The site on this Clostridiaceae DNA replication protein posed a problem of mixed chemistry: a largely helical surface where aromatic rings and small alanine and threonine side chains lay among charged groups. A binder had to cover the nonpolar parts without stranding the charges.

Target sequence, possibly a single domain of the protein: MVPQENSQPLAVSCECRNIEKLKSEWRYSGINVEQSKHTFFNFEVWNKASERLKDTAAAYCTNFDEIKDKRRNSILLCGQVGSGKTHVSVAIALYFLKQRIKVVYMPYRDVITKIKQNMIDQEYYGKMISKYKLCEVLLIDDLFKGKINESDLNIMFEIINYRYLNFLPIIVSSEFSINRLLAFDEGVGSRIYEMSKDYVVEIEKDIGNNYRLK

Starting minibinder, 91 residues: MASEEERRRFFEQLDPQQRRAVLEFFARRRRFREAKEGDPEERKRLQKEAARALFRALIDFNIPRREMSKLLGMGKGEFQRYLRRMRRALR

This is the structural model for those sequences.
């Protein structure tokens, strides 16, 4: 028995196709099973700093549709290790994926190392770097973690400058202060700050801000 | 814009956790709206609490913005202005 049929969109067919597209977008994002648990719901607020992280990220998410094509369309979560920055940054990405906003997860050090190991192969290099340059939203996790050299900065400048010039949003987490990010590379640091100026959380070092030491 | 019947129907389709989040938001909103003008620190605190409950419903429990605006009886533009106010309340 077929209850209803009309010329309007067919909800049943759209549901199955949407599920397959959603699965594909999650796979392409690079977010793994363990990280998929880092939701807003699972983020436990335990002090003023973690409260500020969650509140700022939530405000960013609810405003994104209005700002996504503008200069200030990004978010920067930086400062003390263990303060919840990675959890909250992943929570934003998970929220966007559920809204069918395509996000690519870039674990900074791992990706930089892999790009550098393949720089001789120009086709492979171009394909790798294009993923991070062209994606709708880029999540850069632990920016500048580890030893940084000139080639690291050149790769990051290529990615960040392209996204800056094309108004492509970034979600950035880093253990370094805004001033330290500028000191590593003023070109990269200033663009990230300008893009994220309306949504910045910098967490000062304090033992009470480290969730792992509580 | 949304009828009372339409709002009731949406509310009944929510799972229990979503329903609880929506009810918590409306409880916090009601407290703020009933707050007296003569205590600005209390009004500020209550507005911040309502804002957190709102964003918890929208973000933690994935209540669609469109459906929340219907539950509030707000048009699209009115709801956008409301969201801006509530975001500012969080600072």

All structures and binding outcomes described here were computational predictions, not measurements. The starting binder met the target mainly through helices 3 and 5. Each variant was made from, and compared with, the best design up to that point, called the template. Edited residues always belonged to the binder.

## Variant 1: positions 11 and 87

The edits were tyrosine in place of Phe11, which had no steady target contact in helix 1, and tryptophan in place of Arg87 in helix 5. The arginine lay against target Ala59 and Asn63, hydrogen-bonded to Thr62 and Asn63, and formed a salt bridge with Glu66. The variant gained predicted affinity and became the template. Trp87 rested on target Thr56, Ala59 and Tyr199, while Tyr11 remained uninvolved. Burial of the broad indole ring plausibly helped, although neither edit was tested alone.

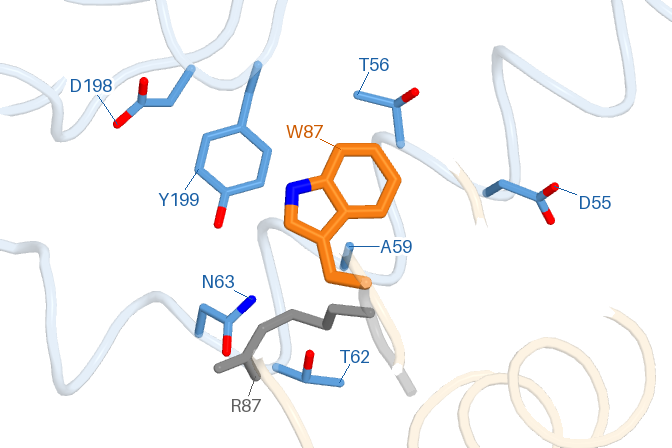
Tryptophan (orange) in place of Arg87 (gray), with target residues in blue, including Thr56, Ala59 and Tyr199. Each close-up shows one of several predicted models, with close polar atoms joined by dashes; the text goes by what most predictions agree on, which may be fewer bonds.

## Variant 2: position 58

Valine was put in place of Leu58, a helix 3 residue touching target Thr62. With this edit, the target was expected to be held more weakly, and leucine stayed. Val58 only grazed target Tyr95, the binder shifted, and its Trp87 left target Thr56. The shorter side chain probably could not reach Thr62.

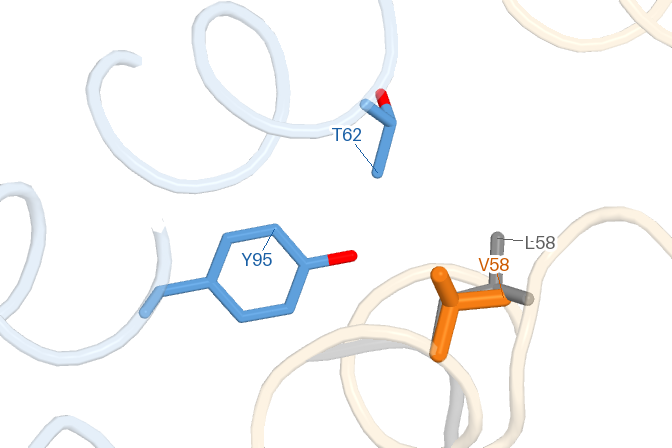
Valine in place of Leu58, with target Thr62 and Tyr95.

## Variant 3: positions 71 and 72

Isoleucine was tried in place of both Leu71 and Leu72, helix 4 residues without steady target contacts. Modelled binding rose, and both edits were carried forward. Neither isoleucine engaged the target, but binder Phe55 gained contact with target Ala58. An adjustment within the binder was possible, though the contacts offered no direct explanation.

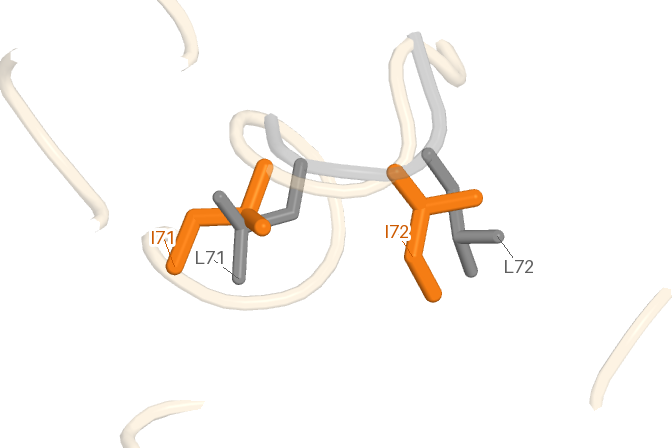
Isoleucines in place of Leu71 and Leu72, with no target residue near enough to be drawn.

## Variant 4: position 60

This variant carried histidine in place of Asp60, which sat in helix 3 against target Phe40 and Phe41 and formed a salt bridge with Lys54. The loss of predicted affinity was large, and the template was unchanged. The binder could no longer be placed on the target with confidence. A bulkier, mostly neutral ring was presumably a poor substitute for a carboxylate beside lysine.

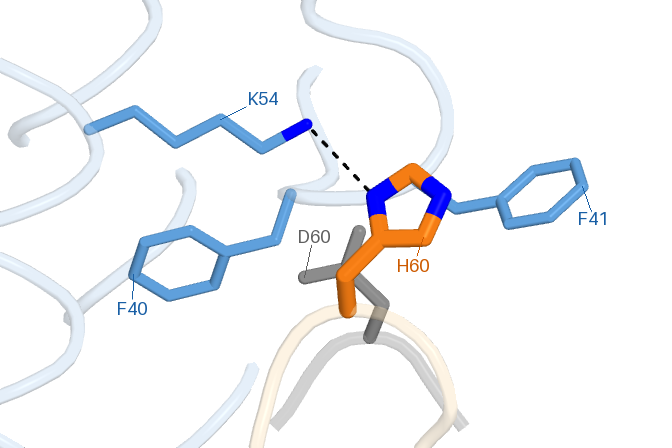
Histidine in place of Asp60, with target Phe40, Phe41 and Lys54.

## Variant 5: position 61

Leucine was put in place of Phe61, whose ring in helix 3 met target Phe41. The predicted hold on the target weakened, and the edit was dropped. Leu61 scarcely reached Phe41, and binder Phe55 lost target Ala58. New contacts from binder Gln17 to target Phe41 and binder Gln80 to target Glu66 did not compensate, suggesting that the aromatic pairing mattered.

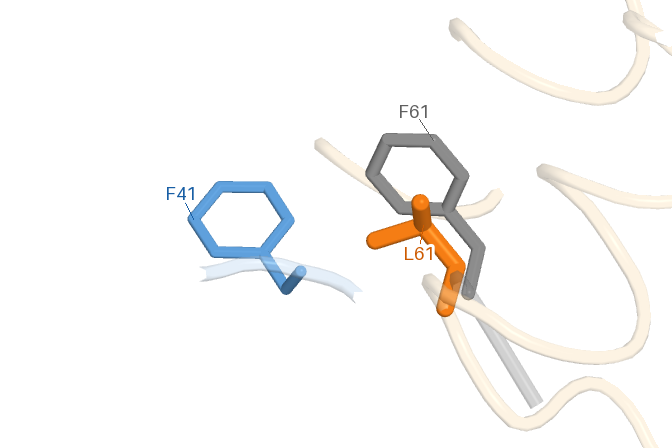
Leucine in place of Phe61, with target Phe41.

## Variant 6: position 52

Tyrosine was tried in place of Arg52, which formed salt bridges from helix 3 to target Glu51 and Asp55. Computed binding dropped sharply, so arginine was retained. No reliable arrangement of the complex emerged. The likely cause was the removal of a positive charge facing the acidic pair.

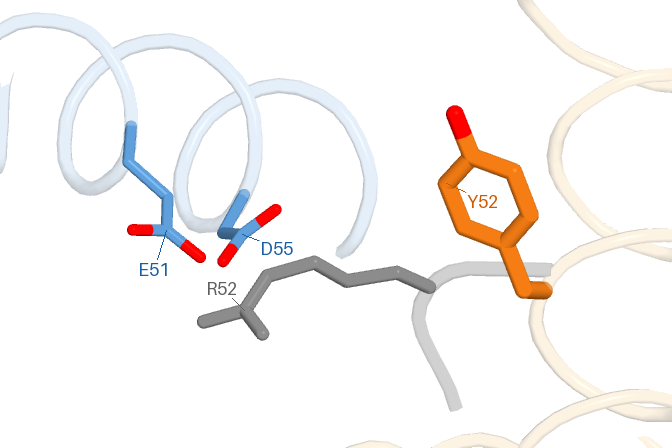
Tyrosine in place of Arg52, with target Glu51 and Asp55.

## Variant 7: position 58

The edit was threonine in place of Leu58, the neighbor of target Thr62. Predicted affinity fell, and the template stood. Thr58 just brushed target Tyr95, and the binder moved. It gained contacts with target Tyr95, Gln99 and the Thr62 backbone, but its Arg52 lost the salt bridges to target Glu51 and Asp55. As with valine, a short, beta-branched side chain seemed unable to keep the binder seated.

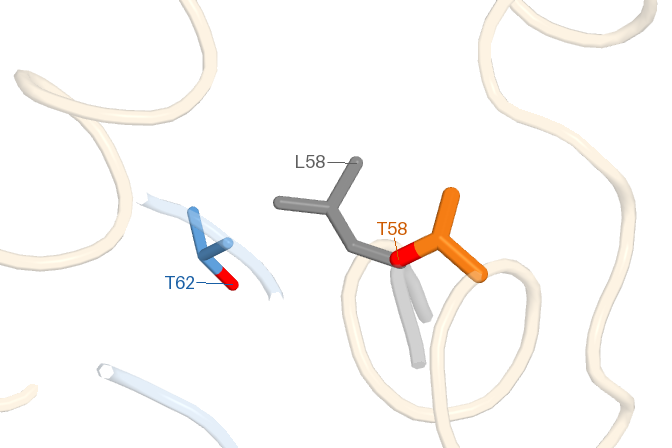
Threonine in place of Leu58, with target Thr62.

## Variant 8: position 62

Tryptophan was put in place of Asn62, a loop residue in marginal contact with target Tyr95, Lys98 and Gln99. The target was predicted to be held less tightly, and the edit was not adopted. Trp62 lay against target Leu94, Tyr95 and Lys98, while binder Ile59 lost target Cys61. These changes did not clearly explain the decline, though the loop may have accommodated the large ring poorly.

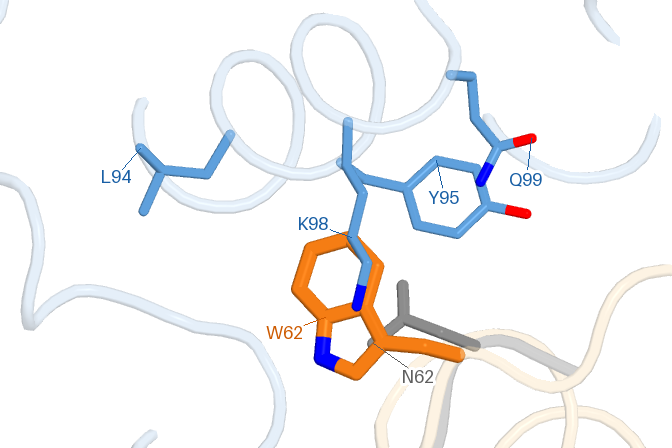
Tryptophan in place of Asn62, with target Leu94, Tyr95, Lys98 and Gln99.

## Variant 9: positions 58 and 84

Threonine in place of Leu58 was tried together with lysine in place of Arg84. The leucine touched target Thr62, and the helix 5 arginine only skimmed target Glu66 in this template. Binding dropped in the model, and neither edit was kept. Lys84 formed a salt bridge with Glu66, but the binder again shifted, engaging target Tyr95 and Gln99 and losing its Arg52 salt bridges. The resemblance to variant 7 pointed to threonine as the likely cause.

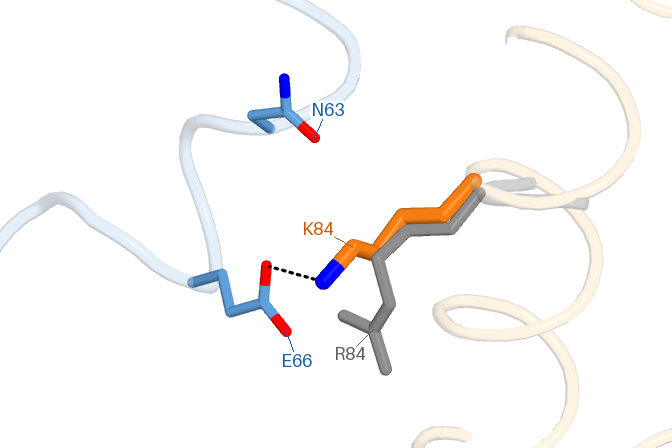
Lysine in place of Arg84, with target Asn63 and Glu66 and the old binder overlaid on the new pose.

## Variant 10: position 55

This variant had leucine in place of Phe55, which covered target Ala58, Ala59 and Thr62 from helix 3. It showed a gain in predicted affinity and became the template. Leu55 touched the same residues, so the contacts alone gave no explanation. A smaller aliphatic group may have fitted these short side chains more comfortably than a rigid ring.

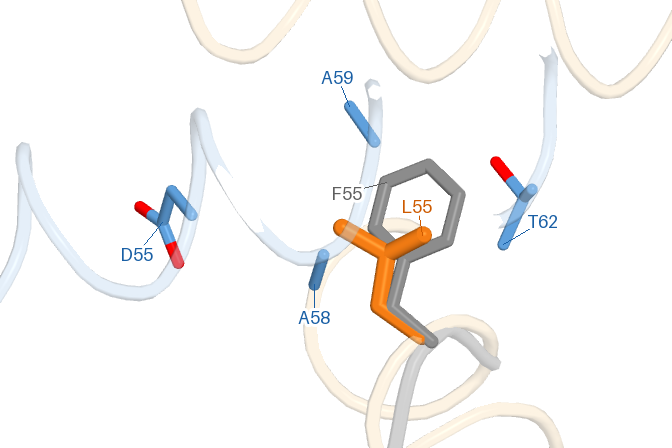
Leucine in place of Phe55, with target Asp55, Ala58, Ala59 and Thr62.

## Variant 11: positions 84 and 90

Helix 5 received lysine in place of Arg84, by now salt-bridged to target Glu66, and tyrosine in place of Leu90, which rested on target Asp55. With both edits, a looser hold on the target was expected, and they were discarded. Lys84 kept the salt bridge, and Tyr90 added a hydrogen bond to Asp55. Despite gains elsewhere, binder Arg52 lost target Glu51 and its close packing with Asp55. Tyrosine may have crowded that arginine, but its effect was not isolated.

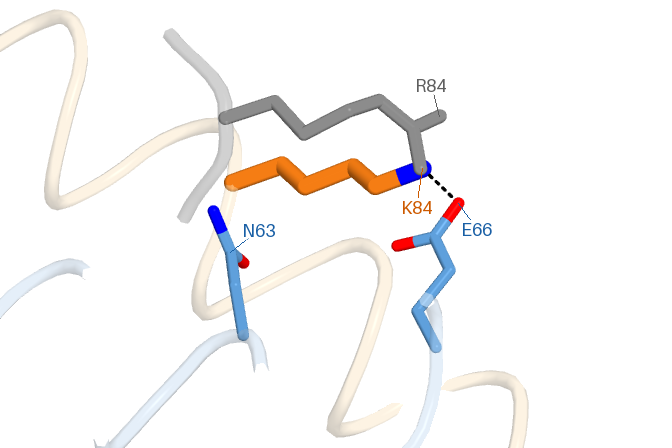
Lysine in place of Arg84, with target Asn63 and Glu66.

## Variant 12: position 59

Valine was tried in place of Ile59, which projected from helix 3 among target Phe40, Ala58, Cys61, Thr62 and Tyr95. Modelled binding rose greatly, and the edit entered the template. Val59 retained only Phe40, Ala58 and Tyr95. Isoleucine had perhaps overfilled this largely nonpolar patch, so that removing a single carbon relieved crowding.

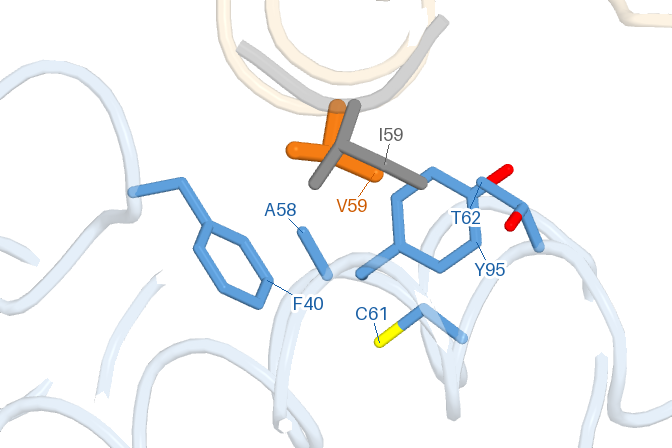
Valine in place of Ile59, with target Phe40, Ala58, Cys61, Thr62 and Tyr95.

## Variant 13: position 52

The edit was alanine in place of Arg52, the salt-bridge partner of target Glu51 and Asp55. A large loss of predicted affinity followed, and arginine remained. Ala52 made no lasting target contact. Since small alanine and bulky tyrosine both fared badly, the missing charge was a likelier cause than size alone.

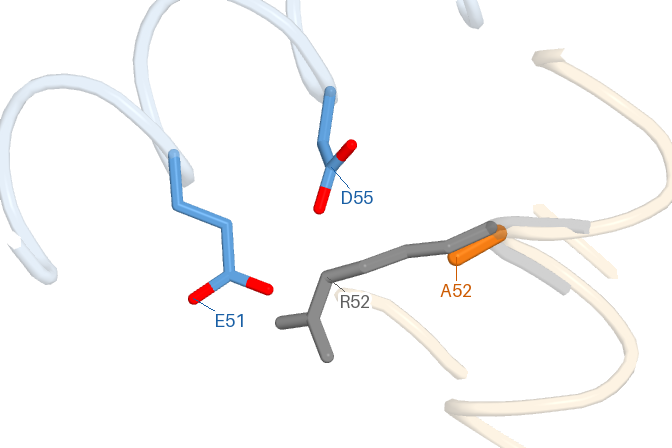
Alanine in place of Arg52, with target Glu51 and Asp55.

## Variant 14: positions 12 and 50

Arginine was put in place of Glu12 in helix 1, and valine in place of Ala50 in helix 3. Neither original residue touched the target consistently. The target was predicted to be held about as tightly as before, and the template was unchanged. The new side chains also stayed out of the interface, which probably explained the lack of effect.

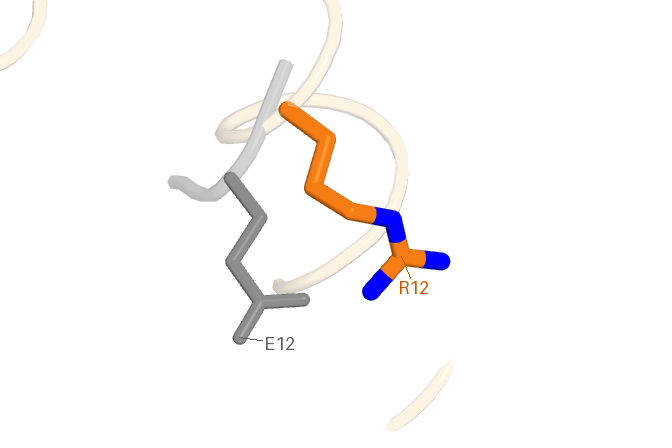
Arginine in place of Glu12, with no target residue close enough to appear.

## Variant 15: positions 12 and 65

Arginine in place of the noncontacting Glu12 was tried with leucine in place of Arg65, a helix 4 residue lightly touching target Thr62 and Asp65. Computed binding held roughly steady, and neither edit was carried forward. Arg12 again found no partner, while Leu65 settled against target Thr62. That added contact apparently counted for little.

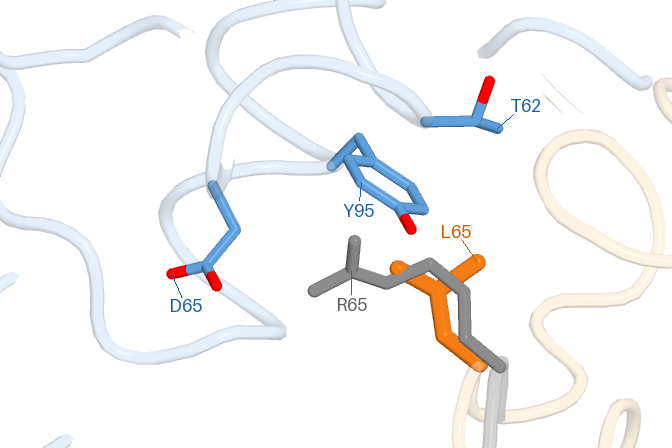
Leucine in place of Arg65, with target Thr62, Asp65 and Tyr95.

## The resulting design

Variant 12 was the best overall, with a confidently modelled interface and far better predicted binding than the start. It carried Tyr11, Leu55, Val59, Ile71, Ile72 and Trp87.

Final sequence: MASEEERRRFYEQLDPQQRRAVLEFFARRRRFREAKEGDPEERKRLQKEAARALLRALVDFNIPRREMSKIIGMGKGEFQRYLRRMWRALR

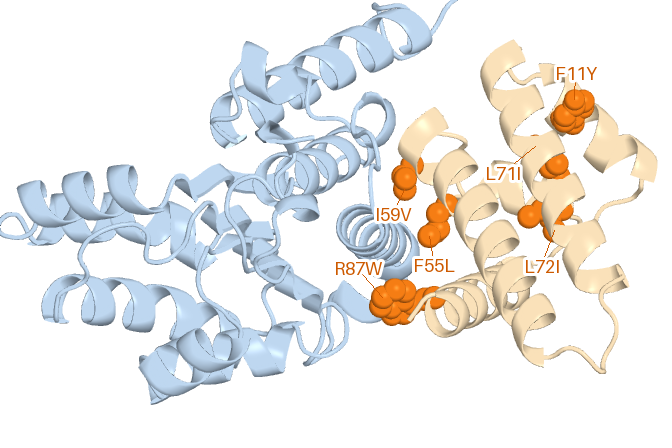
The whole final complex, with the target pale blue, the binder pale orange and side chains that differ from the start as orange spheres.

The predictions favored an interface carried by binder helix 3, with nonpolar packing supported by complementary charges. The charges were Arg52, facing target Glu51 and Asp55, and Asp60, facing target Lys54. Modest aliphatic side chains suited the surface around target Ala58, with leucine preferred at binder position 55 and valine at 59. Position 58 favored leucine's reach to target Thr62, and position 61 an aromatic ring against target Phe41.

From helix 5, Trp87 covered target Thr56, Ala59 and Tyr199, Gln80 and Arg84 gave target Glu66 polar partners, and Leu83 and Leu90 added packing, although none of these contributions was isolated. The predictions disfavored removing the charge at binder position 52 or 60, short beta-branched residues at 58, leucine at 61, tryptophan at 62, and new contacts gained at the expense of the Arg52 salt bridges.